The site on the small ribosomal subunit protein bS6, a component of the bacterial ribosome, poses a mixed chemical problem. It is largely helical, with carboxylates set among histidines and aliphatic side chains. An antibody has to cover the hydrophobic patches while leaving the nearby charges either paired or in water.

The target sequence is: MPLYEHVMIARQDLSNTQAEGLIEHFGTVLSDNGGKLVDHEYWGVKTMAYKINKNRKGHYAFLRSDAPAPAVHEMERLMRLHDDVMRVLTIKVDEHAELPSVQMQKREERGDRRERR

The starting antibody Fv is: VH: QVQLVQSGGGVVQPRRSLRLSCAASGFTFSDYAMHWVRQAPGKGLEWVAVIYFVTGKKYYADSVKGRFTVSRDNSKNTLYLQMNSLRAEDTSVYYCARLGISLDSESGTLIYKMTWGQGTLVTVSS VL: QPVLTQPPSASGSPGQRVTISCSGSSSVYFDDSGNWYQQLPGTAPKLLIYSASNRASGVPDRFSGSKSGTSASLAISGLQSEDEAVYYCAASDRSLFVARVFGGGTKLTVL

Numbering runs sequentially along each chain rather than by an antibody scheme. Antibody residues are labelled heavy-chain or light-chain, and their contact partners belong to the target. Every structure here, and every verdict on whether binding gains or suffers, is computed rather than measured.

## Trial 1: Heavy-chain 54 and 108

The first mutations are heavy-chain Val54→Tyr + Gly108→Asp. The valine, in CDR-H2, lies against the target's Ile23, Glu24, Leu37 and His40, while the glycine, in CDR-H3, only grazes Arg77. The pair is predicted to hurt binding badly, and the parent sequence stays.

No reliable pose emerges. Tyrosine may be too large for the valine's niche, but the aspartate could also be responsible.

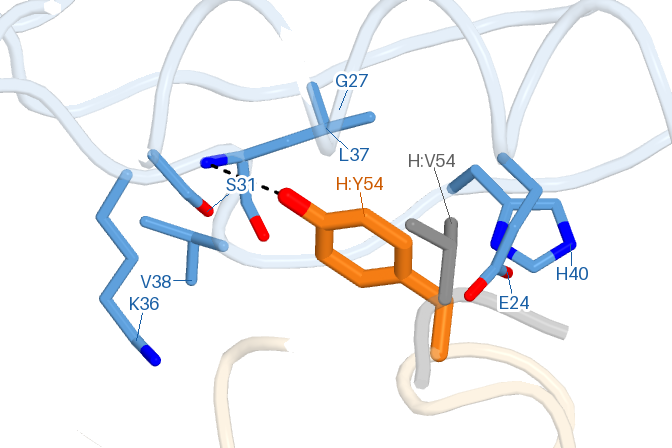
Heavy-chain Val54→Tyr near target Glu24, Leu37 and His40, with the old side chain gray, the new one orange and the target's residues blue. Here and below, any dashes link polar atoms that lie close in one sampled model; the description keeps to bonds found in a majority of the models.

## Trial 2: Heavy-chain 32

Heavy-chain Tyr32→Arg replaces a CDR-H1 ring that covers the target's Thr28, Ser31 and Asp32 and hydrogen-bonds to that aspartate. With arginine introduced, predicted affinity falls, and the tyrosine is kept.

Arginine makes a salt bridge with Asp32 but gives up the ring's packing. Nearby, heavy-chain Thr55 trades His40 for a backbone hydrogen bond to Glu24, and heavy-chain Ala33 and Tyr52 lose contacts. Since heavy-chain Arg98 already pairs with Asp32, another cation probably adds too little to compensate.

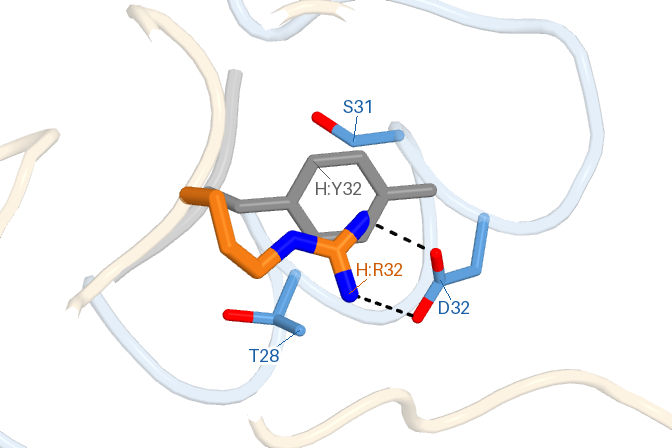
Heavy-chain Tyr32→Arg beside target Thr28, Ser31 and Asp32.

## Trial 3: Light-chain 97

Light-chain Phe97→Tyr adds a hydroxyl to a CDR-L3 ring resting on the target's Gln18, Gly21, Leu22 and His82. This antibody outperforms the parent sequence in the prediction and takes its place.

The ring keeps its partners, and the hydroxyl hydrogen-bonds to Asp84. The gain likely comes from satisfying a carboxylate at the edge of the patch at no cost in packing.

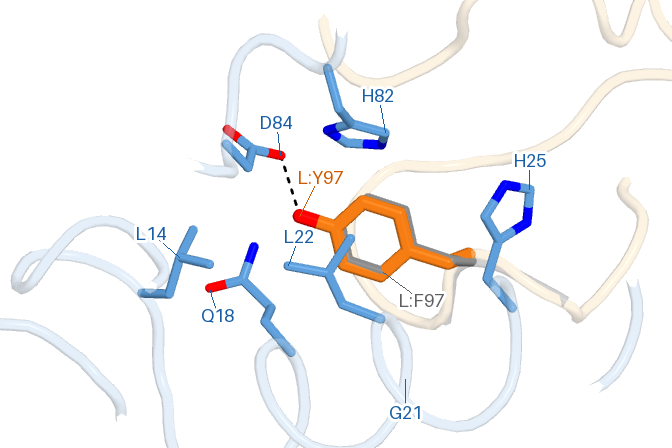
Light-chain Phe97→Tyr among target Gln18, Gly21, Leu22, His82 and Asp84.

## Trial 4: Heavy-chain 52

Heavy-chain Tyr52→Asp alters a CDR-H2 residue that leans on the target's Gly21 and Glu24. The takeaway is that modelled binding deteriorates sharply, so the mutation is dropped.

The complex has no dependable pose. Aspartate removes nonpolar surface and would put a negative charge near Glu24 and Glu20, so repulsion is a plausible cause.

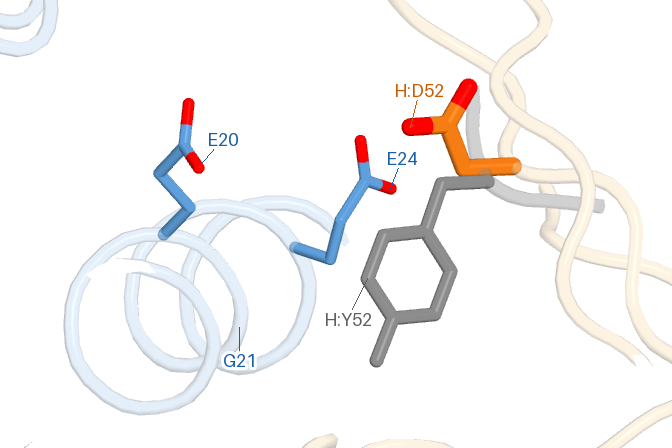
Heavy-chain Tyr52→Asp near target Glu20, Gly21 and Glu24.

## Trial 5: Heavy-chain 33 and 102

In heavy-chain Ala33→Trp + Ser102→Asp, the original alanine touches the target's Glu24 and the serine makes a backbone hydrogen bond to Asp32. Evaluated together, the mutations greatly harm predicted binding, and neither is kept.

No trustworthy complex is available to inspect. The indole may crowd the helix, the new carboxylate may repel Asp32, or both.

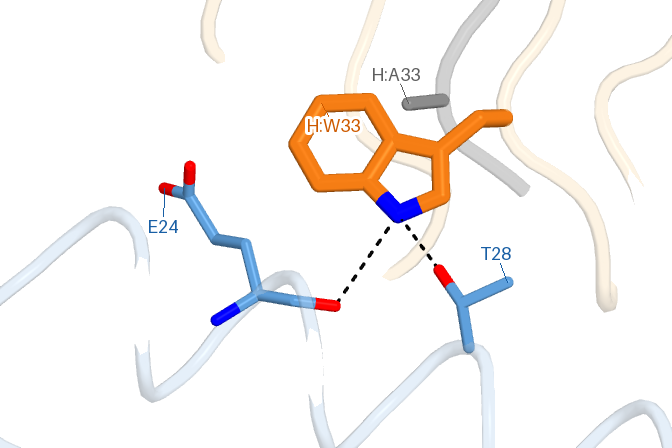
Heavy-chain Ala33→Trp facing target Glu24 and Thr28.

## Trial 6: Heavy-chain 33 and light-chain 97

Heavy-chain Ala33→Ser + light-chain Tyr97→Phe changes the methyl against the target's Glu24 and the ring bonded to Asp84. With both in place, computed affinity drops, and the parent sequence stands.

Serine hydrogen-bonds to Glu24, but phenylalanine loses Asp84 and His82, and heavy-chain Ile101 loses a backbone hydrogen bond to Asn33. Given trial 3, the missing tyrosine hydroxyl probably contributes; the serine's own effect is unresolved.

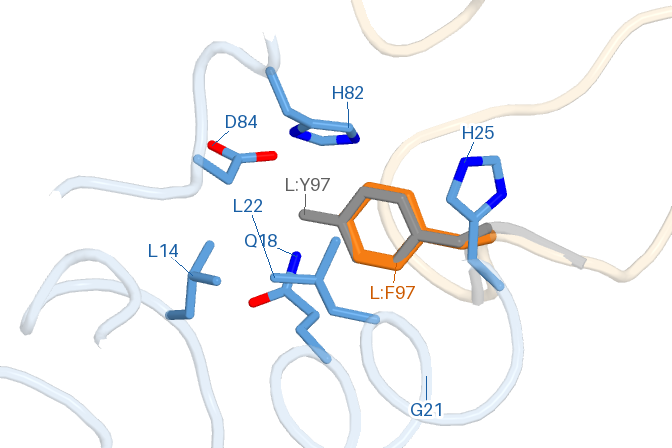
Light-chain Tyr97→Phe near target Gln18, Leu22, His82 and Asp84.

## Trial 7: Heavy-chain 57 and 98

Heavy-chain Lys57→Asn + Arg98→Ser replaces a lysine lying against the target's Glu20 and an arginine salt-bridged to Asp32. The resulting antibody is predicted to underperform the parent sequence by a wide margin and is set aside.

Asparagine hydrogen-bonds to Glu20, but serine finds no stable partner. Heavy-chain Ile101 and Leu103 lose their backbone bonds to Asn33, and heavy-chain Ala33 leaves Glu24. Removing positive charge from an acidic interface is the likely cost, though the two mutations' shares cannot be separated.

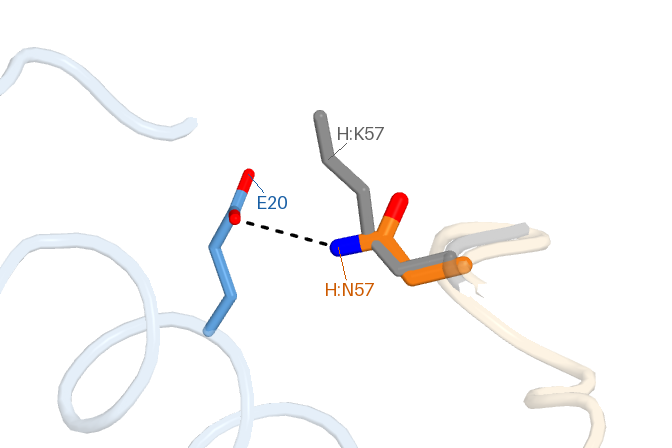
Heavy-chain Lys57→Asn beside target Glu20.

## Trial 8: Light-chain 97

Light-chain Tyr97→Leu puts an aliphatic side chain where the ring spans the target's Gln18, Gly21, Leu22 and His82 and bonds to Asp84. The upshot is far weaker predicted binding, so tyrosine remains.

Leucine reaches only Gly21 and Leu22, and heavy-chain Ile101 again loses its bond to Asn33. Hydrophobicity alone seems insufficient: the series suggests that the ring supplies coverage and the hydroxyl adds a polar anchor.

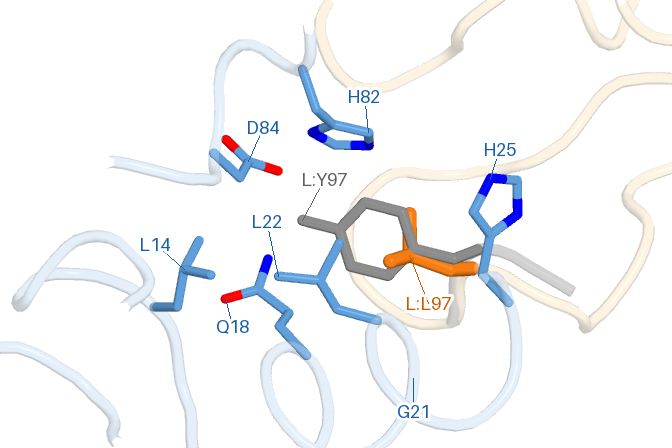
Light-chain Tyr97→Leu among target Gln18, Gly21, Leu22, His82 and Asp84.

## Trial 9: Heavy-chain 52 and 112

Heavy-chain Tyr52→Leu + Tyr112→Phe changes one tyrosine on the target's Gly21 and Glu24 and another, in CDR-H3, on His25. The combination helps binding in the model and becomes the parent sequence.

Leucine retains Glu24 and phenylalanine retains His25. However, the Gly21 contact goes, heavy-chain Ala33 leaves Glu24, and heavy-chain Val54 and Thr55 each lose an interaction with His40. The contacts therefore do not explain the gain, and neither mutation can claim it alone. Position 52 does appear able to manage without a ring when the replacement is nonpolar.

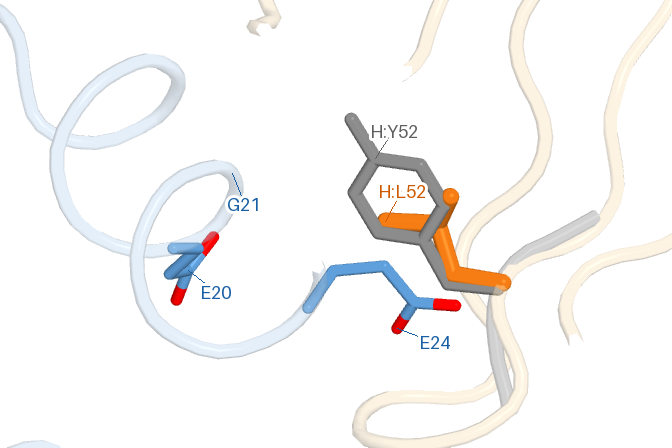
Heavy-chain Tyr52→Leu near target Glu20, Gly21 and Glu24.

## Trial 10: Heavy-chain 100 and light-chain 98

Heavy-chain Gly100→Asp + light-chain Val98→Thr involves a glycine that brushes the target's Thr28 and Asp32 and a valine seated on Glu24 and His25. With these introduced, predicted affinity falls steeply, and both are discarded.

No credible pose is found. Aspartate would add bulk and like charge near Asp32, while threonine makes a nonpolar contact more polar; either could matter.

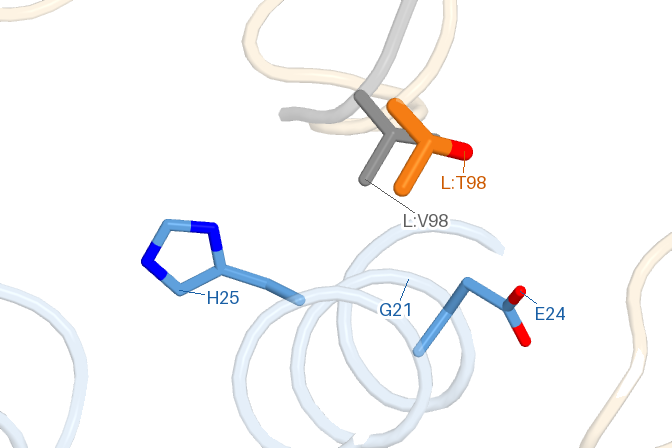
Light-chain Val98→Thr beside target Gly21, Glu24 and His25.

## Trial 11: Heavy-chain 54 and 100

Heavy-chain Val54→Tyr + Gly100→Lys enlarges both the valine on the target's Glu24, Leu37 and His40 and the glycine skimming Thr28 and Asp32. This antibody fares far worse than the parent sequence in the prediction, so nothing changes.

Once more the pose is unresolved. Variants with either charge at position 100 fare poorly, as do both with Tyr54, which suggests limited room at these positions. None of these mutations is tested alone, so that reading is tentative.

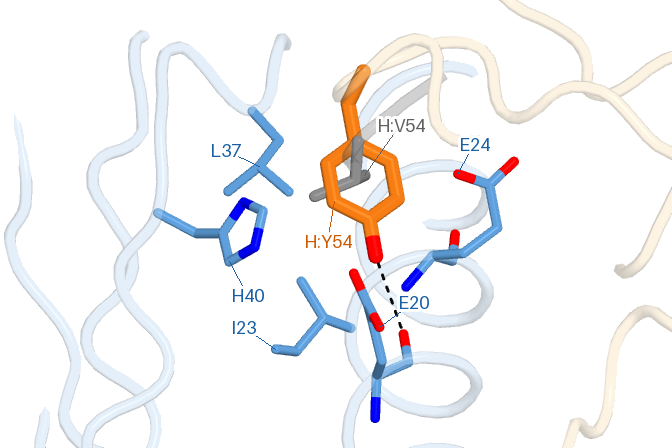
Heavy-chain Val54→Tyr near target Ile23, Glu24, Leu37 and His40.

## Trial 12: Heavy-chain 32 and 102

In heavy-chain Tyr32→Lys + Ser102→Thr, the original ring covers the target's Thr28, Ser31 and Asp32 and hydrogen-bonds to the latter two, while the serine now only skirts Asp32 and Asn33. The verdict is that computed binding deteriorates, and the parent sequence is retained.

Lysine salt-bridges to Asp32 and hydrogen-bonds to Ser31, threonine rests on Asp32, and heavy-chain Asp31 settles against Ser31. Yet the packing on Thr28 and Ser31 from position 32 is gone. As in trial 2, a flexible cation seems a poor substitute for the ring, although threonine may share the blame.

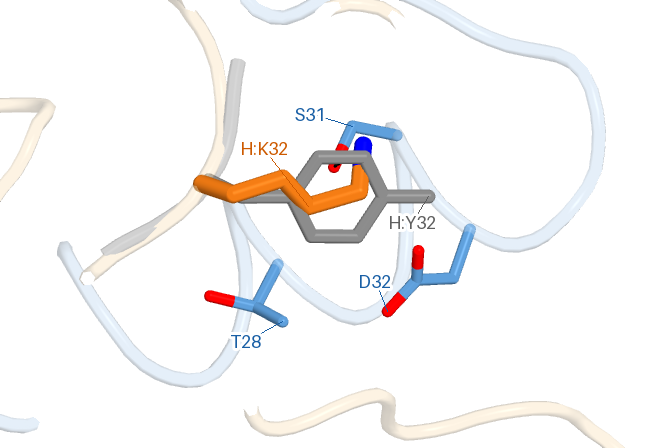
Heavy-chain Tyr32→Lys beside target Thr28, Ser31 and Asp32.

## Trial 13: Heavy-chain 102 and 103

Heavy-chain Ser102→Lys + Leu103→Ile changes CDR-H3 neighbours: the serine is in marginal contact with the target's Asp32 and Asn33, and the leucine lies on Glu74. On evaluation the pair aids predicted binding, and it is carried forward.

Lysine packs against Asp32 and makes backbone-mediated hydrogen bonds with it, without a salt bridge. Isoleucine contacts Val29, Asn33, Glu74 and Leu78 and makes a backbone bond to Asn33, while heavy-chain Ile101 releases His25. The loop probably sits more snugly between the helices, with the credit belonging to the pair.

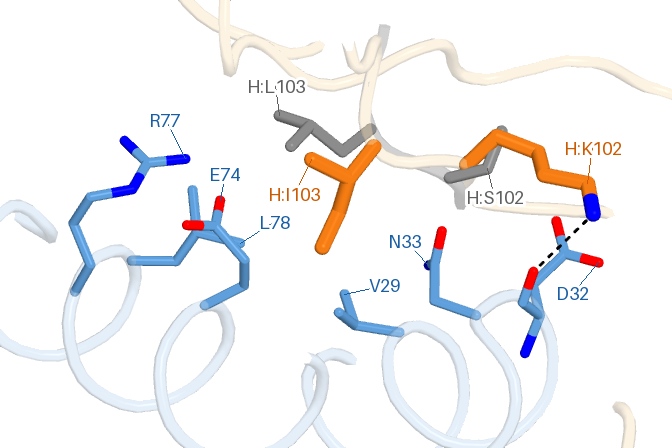
Heavy-chain Ser102→Lys + Leu103→Ile near target Val29, Asp32, Asn33, Glu74 and Leu78.

## Trial 14: Heavy-chain 102 and light-chain 97

Heavy-chain Lys102→Leu + light-chain Tyr97→Leu replaces the lysine bonded to the target's Asp32 and the ring spanning Gln18, Gly21, Leu22, His82 and Asp84. With both leucines present, modelled affinity plunges, and the parent sequence holds.

Heavy-chain Leu102 touches Asp32 without hydrogen bonding, and light-chain Leu97 reaches only His25. Heavy-chain Ile101 regains His25, but it and Ile103 lose their bonds to Asn33, and Ile103 leaves Val29. Trial 8 suggests that losing the tyrosine could explain much of this, so the cost of losing the lysine is uncertain.

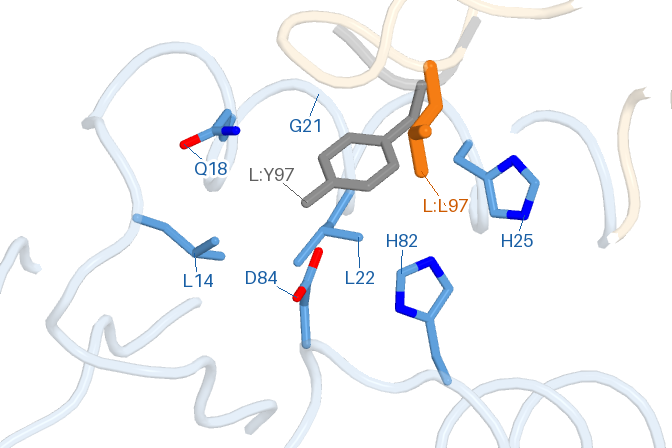
Light-chain Tyr97→Leu near target Gln18, Leu22, His25, His82 and Asp84.

## What the site asks of a binder

The best design is the one from trial 13: VH: QVQLVQSGGGVVQPRRSLRLSCAASGFTFSDYAMHWVRQAPGKGLEWVAVILFVTGKKYYADSVKGRFTVSRDNSKNTLYLQMNSLRAEDTSVYYCARLGIKIDSESGTLIFKMTWGQGTLVTVSS VL: QPVLTQPPSASGSPGQRVTISCSGSSSVYFDDSGNWYQQLPGTAPKLLIYSASNRASGVPDRFSGSKSGTSASLAISGLQSEDEAVYYCAASDRSLYVARVFGGGTKLTVL

It carries heavy-chain Tyr52→Leu + Ser102→Lys + Leu103→Ile + Tyr112→Phe and light-chain Phe97→Tyr. It is predicted to bind far better than the starting antibody, with a confidently modelled interface.

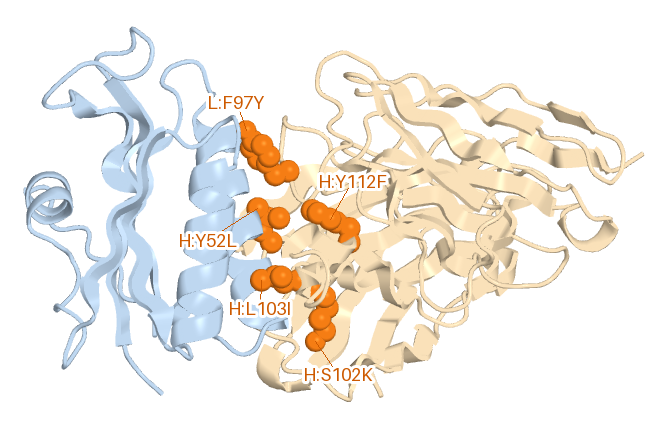
The final complex, with the target pale blue, the antibody pale orange and the side chains that differ from the start as orange spheres.

The predictions favor tyrosines that both cover the surface and hydrogen-bond to a carboxylate: light-chain 97 at the target's Asp84 and heavy-chain 32 at Asp32. They also favor keeping heavy-chain Lys57 and Arg98 as salt-bridge partners for Glu20 and Asp32. Heavy-chain Asp31 with target Lys36, and light-chain Arg94 with Asp84, are further pairs in the model, though neither is varied.

Around the target's Glu24 and His25, the preferred side chains are nonpolar: heavy-chain Leu52, Phe53, Val54 and Phe112, and light-chain Val98. In CDR-H3, heavy-chain Ile101, Lys102 and Ile103 bond to Asp32 and Asn33, with Ile103 filling in toward Val29 and Leu78.

The predictions argue against placing aspartate near the target's carboxylates and against trading either anchoring tyrosine for a non-aromatic side chain. More tentatively, they favor keeping heavy-chain positions 33, 54 and 100 small.